The starting design was a 124-residue nanobody that could not be placed with confidence on its target, a hemerythrin-like domain-containing protein from Lignipirellula cremea. All structures and outcomes here come from structure prediction and its scoring of the interface, and none was confirmed by experiment.

Target sequence: MFTSDDSHTWLRHLQIQHRSINDRLLRLENERIPSLEALVGRPPSLLLEDLQELRTELVQHFQQEEEGGCLEEALSRCPSLCEEVRRIEGEHPQLLQDLDQIMDSTQKQWDCEEASRVKEAFQNLAHRIRAHEAAESRILIQGFGTHADTA

Starting nanobody: QVKLEESGGGLVQAGGSLRLSCAASERILKYYPLAWFRQAPGAEREFVAVISISGTNTYYADSVKGRFTISRDNAKVTVYLQMNNLKREDTAVYFCAVVEGIPDNLPGDEAKYWGQGTQVTVSS

The predicted pose of the binder on its target:
């Protein structure tokens, strides 16, 4: 059961998670991705470690979205969100699968082509994660409307 | 509380086949690759096979390549291990496990969650 206080707490927790995920994406984009071509002949172990941490953070975030009930409660308050909520929840495994493919690629023979491929794949993934989080925020704002806005 | 429930083990003659099942939850299948490991008496657990979230990527230990096939059925919320041309060396307790994202480097004790195991015994 959601109350005004519960929804305010949920939104605050989700915003903290979004900021943390974005901070991690920025570190990867600024510190790991630009230097990939410098790793001649060896898998980029530091990138892999950072991707593993990103994965853990994403799973925790996606689990809270689905198990914590905030998307379900938004849908309950605004049934017209049904399709968007379904789309957002469907994106969770797609994002994780794509991240797993990038992680698998970091464990293969490392050359300039693989580095370029991983850079492009990560840039696409990061864009899609940000778009996912923005859509999530729009759903919650629309579903919780006056409750969320009075915080 | 993650629950992984293996079934389908038993006694089979060498050259025979078995299909193991791992019943999981929708959440587990949605978020994690699943793997099979096995443990023979007196040995450490060893990796057997893993399947990605989408089912498009699979990896196998060298000792089972060509004989075992891992698959998933999201509608039944189940991951399978089809074991063909079984050998005495395949005798072990087989475990379903939840893993995170690194198929080629999965030591046995880095899985997040384990099932209880199902015994497979291959006789001559």
């Amino acid at each position: 059961m959601f109350t005004s206080d519960d929804s305010h707490t949920w939104l605050r927790h989700l915003q903290i998670q979004h900021r943390s995920i974005n901070d991690r994406l920025l570190r990867l984009e600024n510190e790991r991705i630009p230097s990939l071509e410098a790793l001649v002949g060896r898998p980029p172990s530091l990138l892999l470690e950072d991707l593993q941490e990103l994965r853990t953070e994403l799973v925790q975030h996606f689990q809270q979205e689905e198990e914590g009930g905030c998307l379900e409660e938004a849908l309950s308050r605004c049934p017209s969100l049904c399709e968007e909520v379904r789309r957002i929840e469907g994106e969770h495994p797609q994002l994780l699968q794509d991240l797993d493919q990038i992680m698998d690629s970091t464990q293969k023979q490392w050359d300039c082509e693989e580095a370029s491929r991983v850079k492009e794949a990560f840039q696409n993934l990061a864009h899609r994660i940000r778009a996912h989080e923005a859509a999530e925020s729009r759903i919650l704002i629309q579903g919780f409307g006056t409750h969320a806005d009075t915080a | 509380q993650v629950k992984l429930e293996e079934s389908g083990g038993g006694l089979v003659q060498a050259g025979g086949s078995l299909r193991l099942s791992c019943a999981a939850s929708e959440r587990i299948l949605k978020y994690y690759p699943l793997a099979w490991f096995r443990q023979a008496p007196g040995a450490e657990r060893e990796f057997v096979a893993v399947i990605s979230i989408s089912g498009t990527n699979t990896y196998y230990a060298d000792s089972v390549k060509g004989r075992f096939t891992i698959s998933r059925d999201n509608a039944k919320v189940t991951v399978y291990l089809q074991m063909n041309n079984l050998k005495r060396e395949d005798t072990a307790v087989y475990f379903c496990a939840v893993v995170e994202g690194i198929p080629d480097n999965l030591p046995g004790d880095e899985a997040k969650y384990w099932g209880q195991g199902t015994q497979v015994t291959v006789s001559s």

Numbering runs sequentially along each chain rather than by an antibody scheme. Every change was made in the binder.

The first design put leucine in place of Ile102 in CDR3, and predicted affinity was higher. The nanobody now took a defined position, with Leu102 against target Asp104. The two side chains are equally large and nonpolar, so shape probably made the difference. This became the current lead.

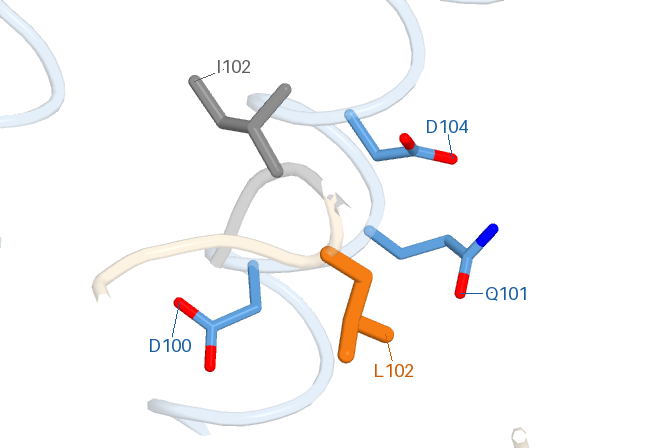
Leucine (orange) in place of Ile102 (gray, old binder laid onto the new pose), with target Asp100, Gln101 and Asp104 in blue. These views use one predicted model apiece and draw its polar contacts as dashes; the description keeps to bonds found in a majority of the models.

With methionine in place of Pro33 in CDR1 and glutamate in place of Asp104 in CDR3, the nanobody was predicted to bind far worse. Pro33 had rested on target Asp100, while binder Asp104 lay near the like charge of target Asp104. Glutamate kept that charge and methionine added bulk, but no reliable pose remained to show which mattered.

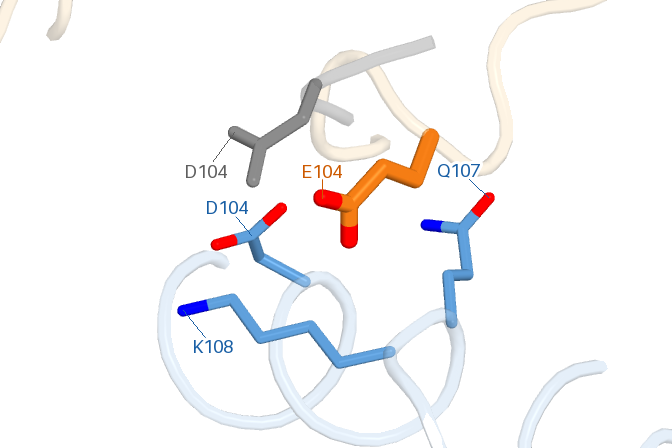
Glutamate in place of binder Asp104, laid onto the earlier pose near target Asp104, Gln107 and Lys108.

Lysine in place of Tyr31 in CDR1 made predicted affinity far lower. The tyrosine had lain against target Val59, Phe62, Gln63 and Leu96, with a hydrogen bond to Glu66 and a backbone one to Arg55. A flexible, charged chain probably could not replace a ring on this largely nonpolar patch, and the placement became uncertain.

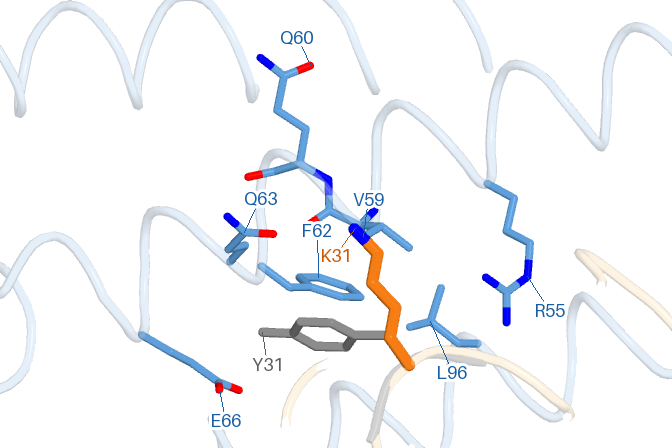
Lysine in place of Tyr31, laid onto the earlier pose among target Val59, Phe62, Gln63, Glu66 and Leu96.

A design with tyrosine in place of Arg27 in CDR1 and tryptophan in place of Tyr59 in CDR2 was far inferior by the score. Arg27 had touched target Gln63 and formed a salt bridge with Glu67, whereas Tyr59 only grazed target Asp104. Losing the charge pair may explain why no clear pose emerged, though neither change was tested alone.

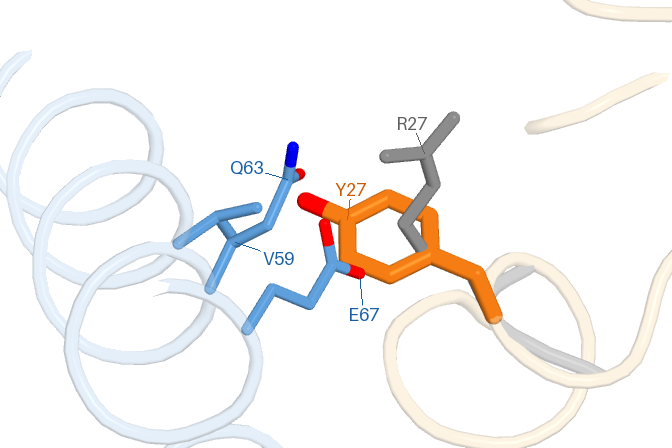
Tyrosine in place of Arg27, laid onto the earlier pose beside target Val59, Gln63 and Glu67.

Next came isoleucine in place of Asn57 in CDR2 and tyrosine in place of Gly101 in CDR3, and predicted affinity was far higher. Asn57 had only brushed target Gln97 and Gln101, but Ile57 sat against Asp100, Gln101 and Asp104. Tyr101 reached target Gln52, giving up glycine's backbone hydrogen bond to Asp100, and binder Tyr59 gained a hydrogen bond to target Asp104. Both new side chains plausibly covered the helices better, since even polar residues offer carbon atoms to pack against. Both were carried forward.

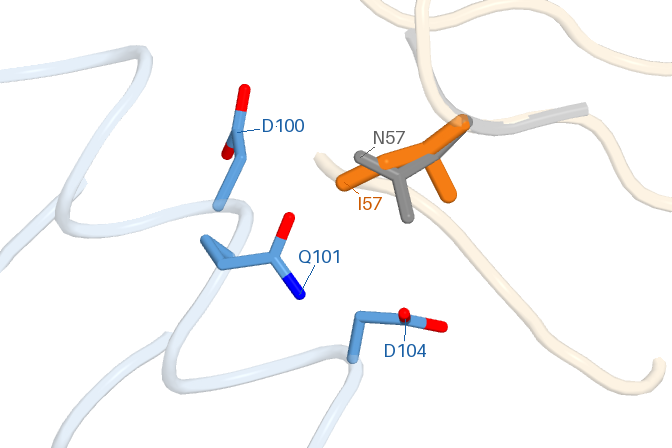
Isoleucine in place of Asn57 beside target Asp100, Gln101 and Asp104, with the old binder laid onto the new pose.

Leucine in place of Tyr31, together with arginine in place of Ile53 in CDR2, was predicted to bind far worse. Both original residues had touched target Leu96, and Ile53 also met Gln97. Removing the ring and bringing a charge to that surface could each explain why the nanobody no longer settled.

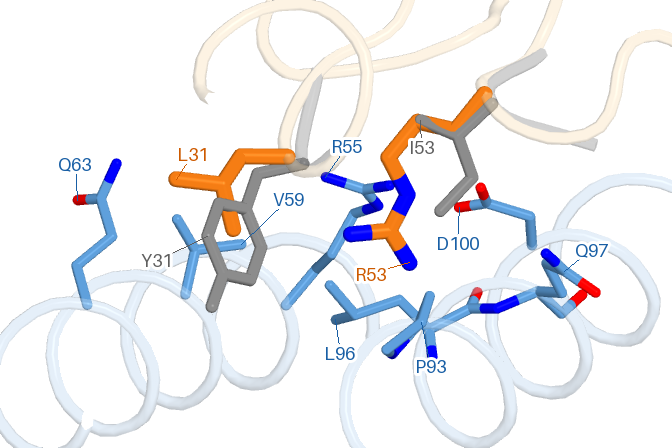
Leucine in place of Tyr31 and arginine in place of Ile53, laid onto the earlier pose near target Val59, Leu96 and Gln97.

Valine in place of Ile53 with serine in place of Asp104 gave lower predicted affinity. The shorter valine lost target Leu96 and Gln97 and only skimmed Arg55 and Asp100, while binder Tyr31 also lost Leu96. Ser104 kept the backbone hydrogen bond to target Gln107 and added another, so valine seemed the likelier cause.

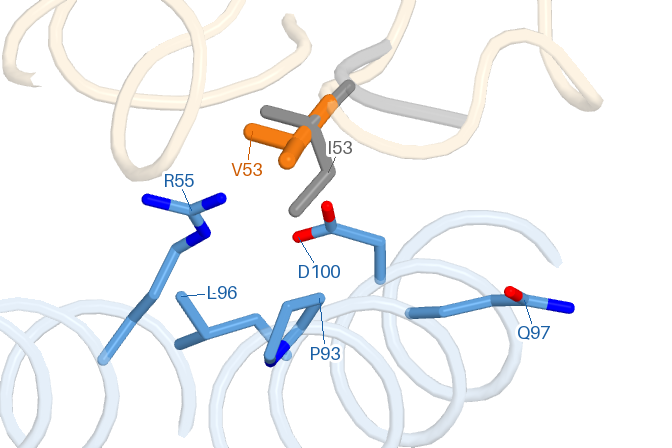
Valine in place of Ile53, with target Arg55, Leu96, Gln97 and Asp100.

Pairing arginine in place of Lys30 in CDR1 with valine in place of Ile53 was inferior by the score. Arg30 preserved lysine's salt bridge to target Glu66 and added a hydrogen bond to the backbone of Glu89. Valine again fell short of target Leu96 and Gln97, suggesting that isoleucine's extra carbon mattered.

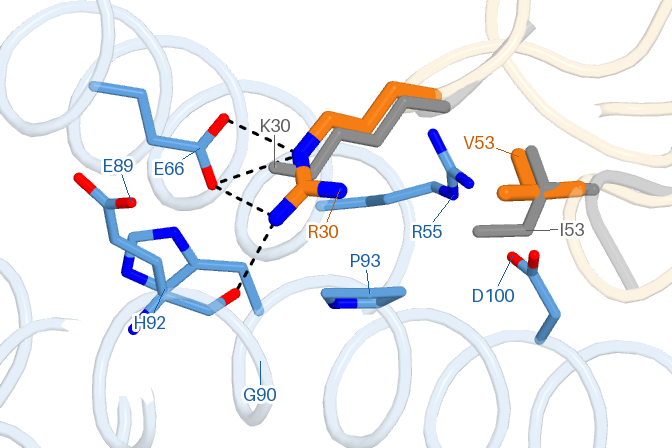
Arginine in place of Lys30 and valine in place of Ile53, with target Arg55, Glu66, Glu89, Pro93 and Asp100.

With aspartate in place of Tyr59 and tryptophan in place of Tyr101, predicted affinity was far lower. Trp101 kept target Gln52 and reached Met103, but Asp59 lost the hydrogen bond to target Asp104 and found no lasting partner. A short acid probably suited that acidic stretch poorly, although tryptophan may have contributed.

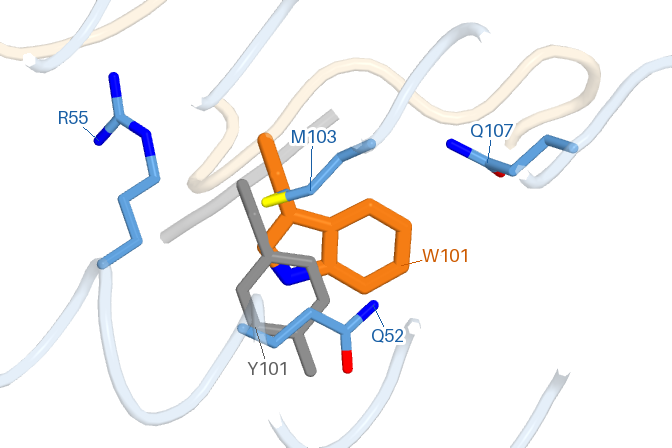
Tryptophan in place of Tyr101, with target Gln52 and Met103.

The design with arginine in place of Lys30 and serine in place of Asp104 was predicted to bind better and became the current lead. Arg30 held target Glu66 and Pro93 and again reached the Glu89 backbone, while binder Ile53 gained Pro93. Ser104 kept the backbone bond to target Gln107 and removed a negative charge near an acidic surface. Each change had lost out when paired with Val53, which strengthened the case against valine.

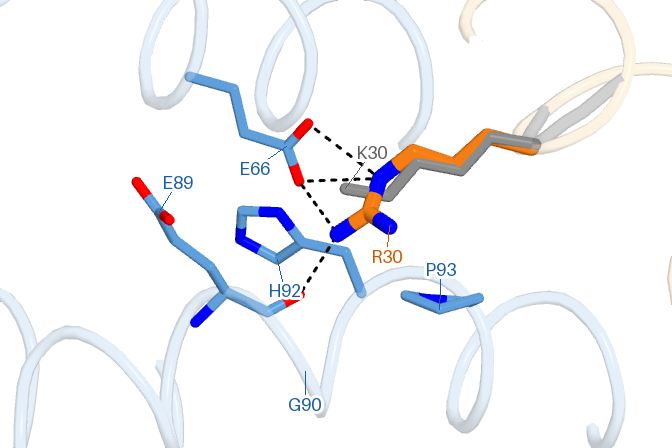
Arginine in place of Lys30, with target Glu66, Glu89 and Pro93.

Threonine in place of Ser54 in CDR2 and alanine in place of Glu100 in CDR3 lowered predicted affinity. Serine had simply rested on target Gln97, whereas threonine hydrogen-bonded to it and touched Pro93. Ala100 made a backbone bond to target Arg55, which glutamate had only grazed. However, the pose shifted and binder Ile57 left target Asp100 and Asp104, perhaps outweighing those gains.

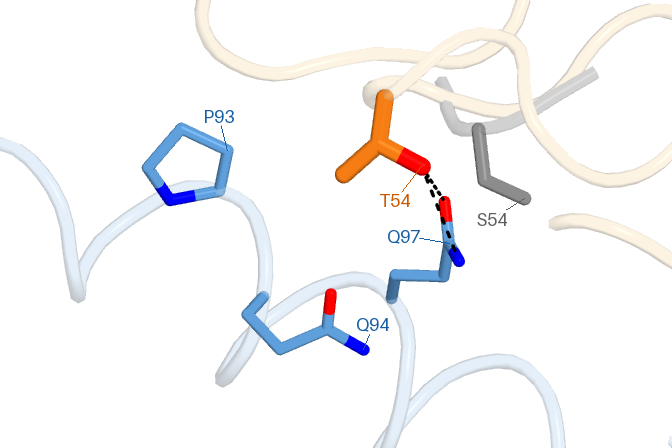
Threonine in place of Ser54, with target Pro93, Gln94 and Gln97.

Serine in place of Ile28 in CDR1 plus alanine in place of Glu100 was far inferior by the score. Ile28 had made no lasting contact, and Ser28 gained a backbone bond to target Gln63, while Ala100 stayed marginal. Yet binder Arg27 lost its salt bridge to target Glu67, and Arg30 lost target Glu89 and Pro93. Ile28 may have been bracing the loop that presented both arginines.

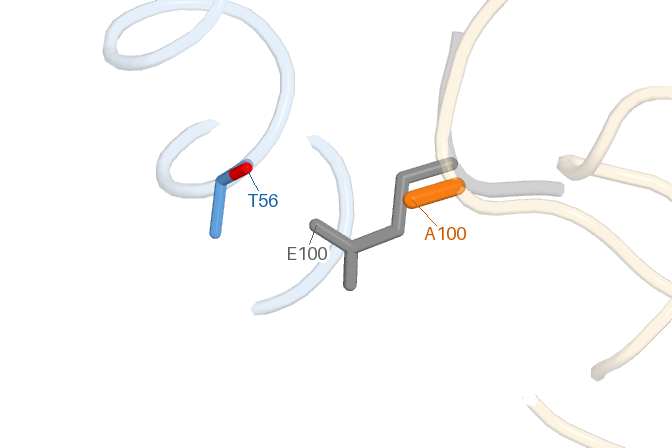
Alanine in place of Glu100, near target Thr56.

Given phenylalanine in place of Tyr31 and threonine in place of Ser54, the nanobody was predicted to bind worse. The ring kept its packing but, without a hydroxyl, lost the hydrogen bond to target Glu66. Thr54 again bonded to target Gln97, while Ile57 lost target Asp100 and Asp104 and Tyr101 lost target Gln52. Either change could have been responsible.

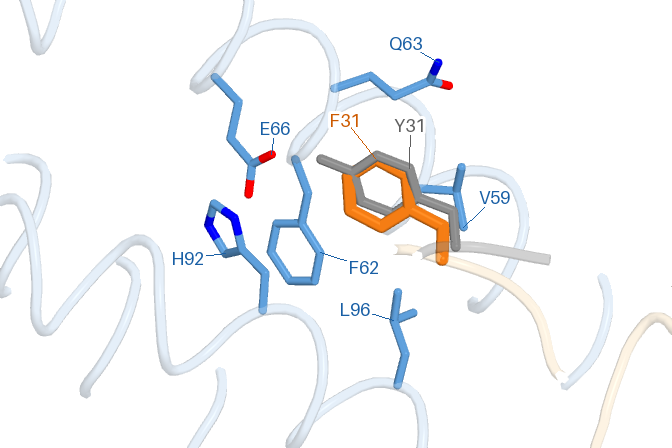
Phenylalanine in place of Tyr31, with target Val59, Phe62, Gln63, Glu66 and Leu96.

Serine in place of Ile28 with asparagine in place of Gly108 in CDR3 left predicted affinity far lower. Position 108 had no stable contact before or after. Ser28 touched target Gln63, but Arg30 again lost target Glu89 and Pro93, and Ile57 lost target Asp100. The repeat supported a structural role for Ile28, without excluding a cost from replacing glycine.

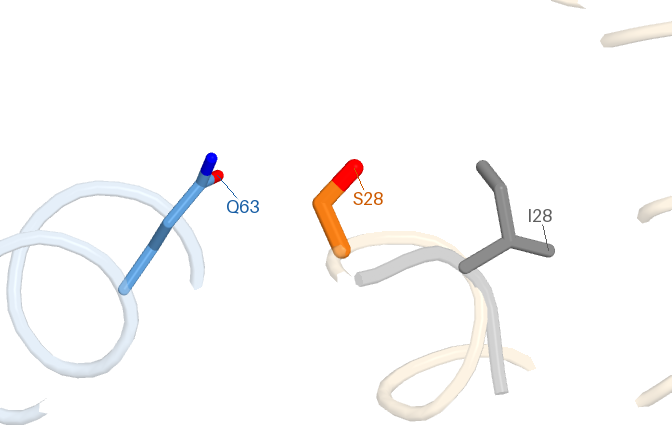
Serine in place of Ile28 near target Gln63, with the old binder laid onto the new pose.

On its own, threonine in place of Ser54 was inferior to the current lead by the score. It added contact with target Pro93 and hydrogen bonds to Gln97, which binder Thr56 also engaged. These contacts did not explain the decline.

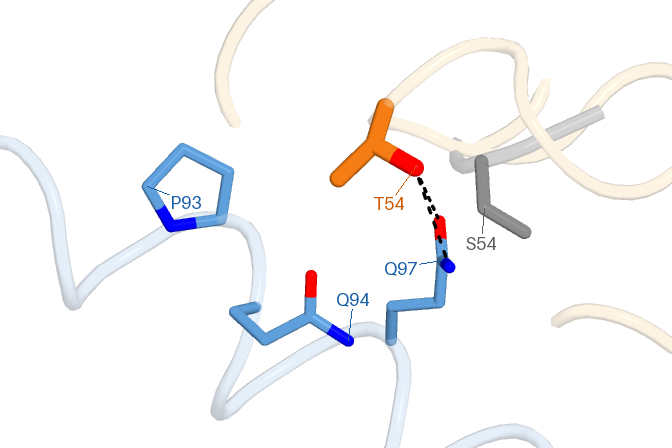
Threonine in place of Ser54 as a single change, beside target Pro93, Gln94 and Gln97.

A design carrying histidine in place of Ile57 and asparagine in place of Pro103 in CDR3 was predicted to bind far worse. His57 traded packing across target Asp100, Gln101 and Asp104 for a hydrogen bond to Gln101. Asn103, like proline, made only glancing contact around target Gln107. Lost packing or a looser loop could account for the result.

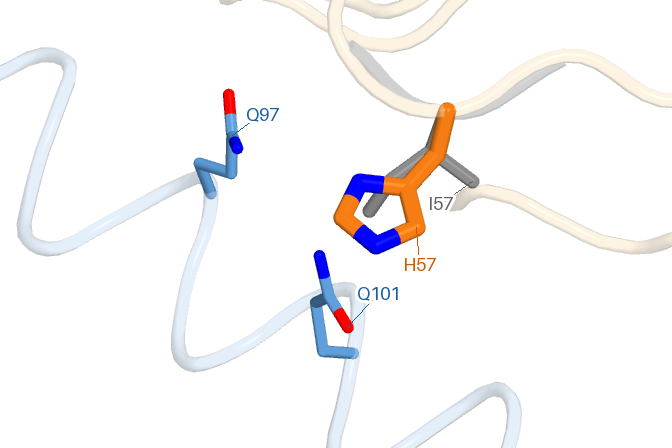
Histidine in place of Ile57 near target Gln97 and Gln101, with the old binder laid onto the new pose.

The best design overall carried Arg30, Ile57, Tyr101, Leu102 and Ser104. It had a confidently modelled interface and was predicted to bind far better than the start.

Final sequence: QVKLEESGGGLVQAGGSLRLSCAASERILRYYPLAWFRQAPGAEREFVAVISISGTITYYADSVKGRFTISRDNAKVTVYLQMNNLKREDTAVYFCAVVEYLPSNLPGDEAKYWGQGTQVTVSS

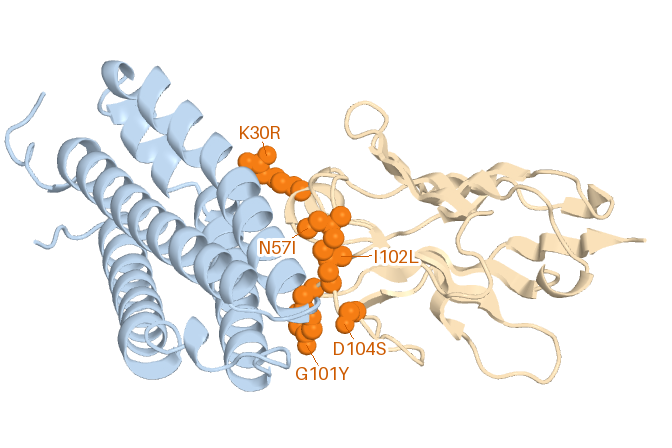
The final complex, with the target pale blue, the binder pale orange and the changed side chains as orange spheres.

In CDR1, the predictions favored tyrosine at 31 on the target's Val59, Phe62 and Leu96 patch, with arginines at 27 and 30 facing target Glu67 and Glu66. In CDR2 they favored isoleucine at 53 on target Pro93 and Leu96, a small serine at 54, isoleucine at 57 across target Asp100, Gln101 and Asp104, and tyrosine at 59 bonding to that Asp104. In CDR3 they favored tyrosine at 101 on target Gln52 and Met103, leucine at 102 on target Asp100, and a neutral serine at 104 beside target Gln107.

The predictions argued directly against lysine at 31 and threonine at 54. Paired changes also suggested avoiding a shorter or charged residue at 53, an acid at 59, a polar residue at 57, and the loss of Arg27 or Ile28. Extra hydrogen bonds generally did not compensate when established packing was lost.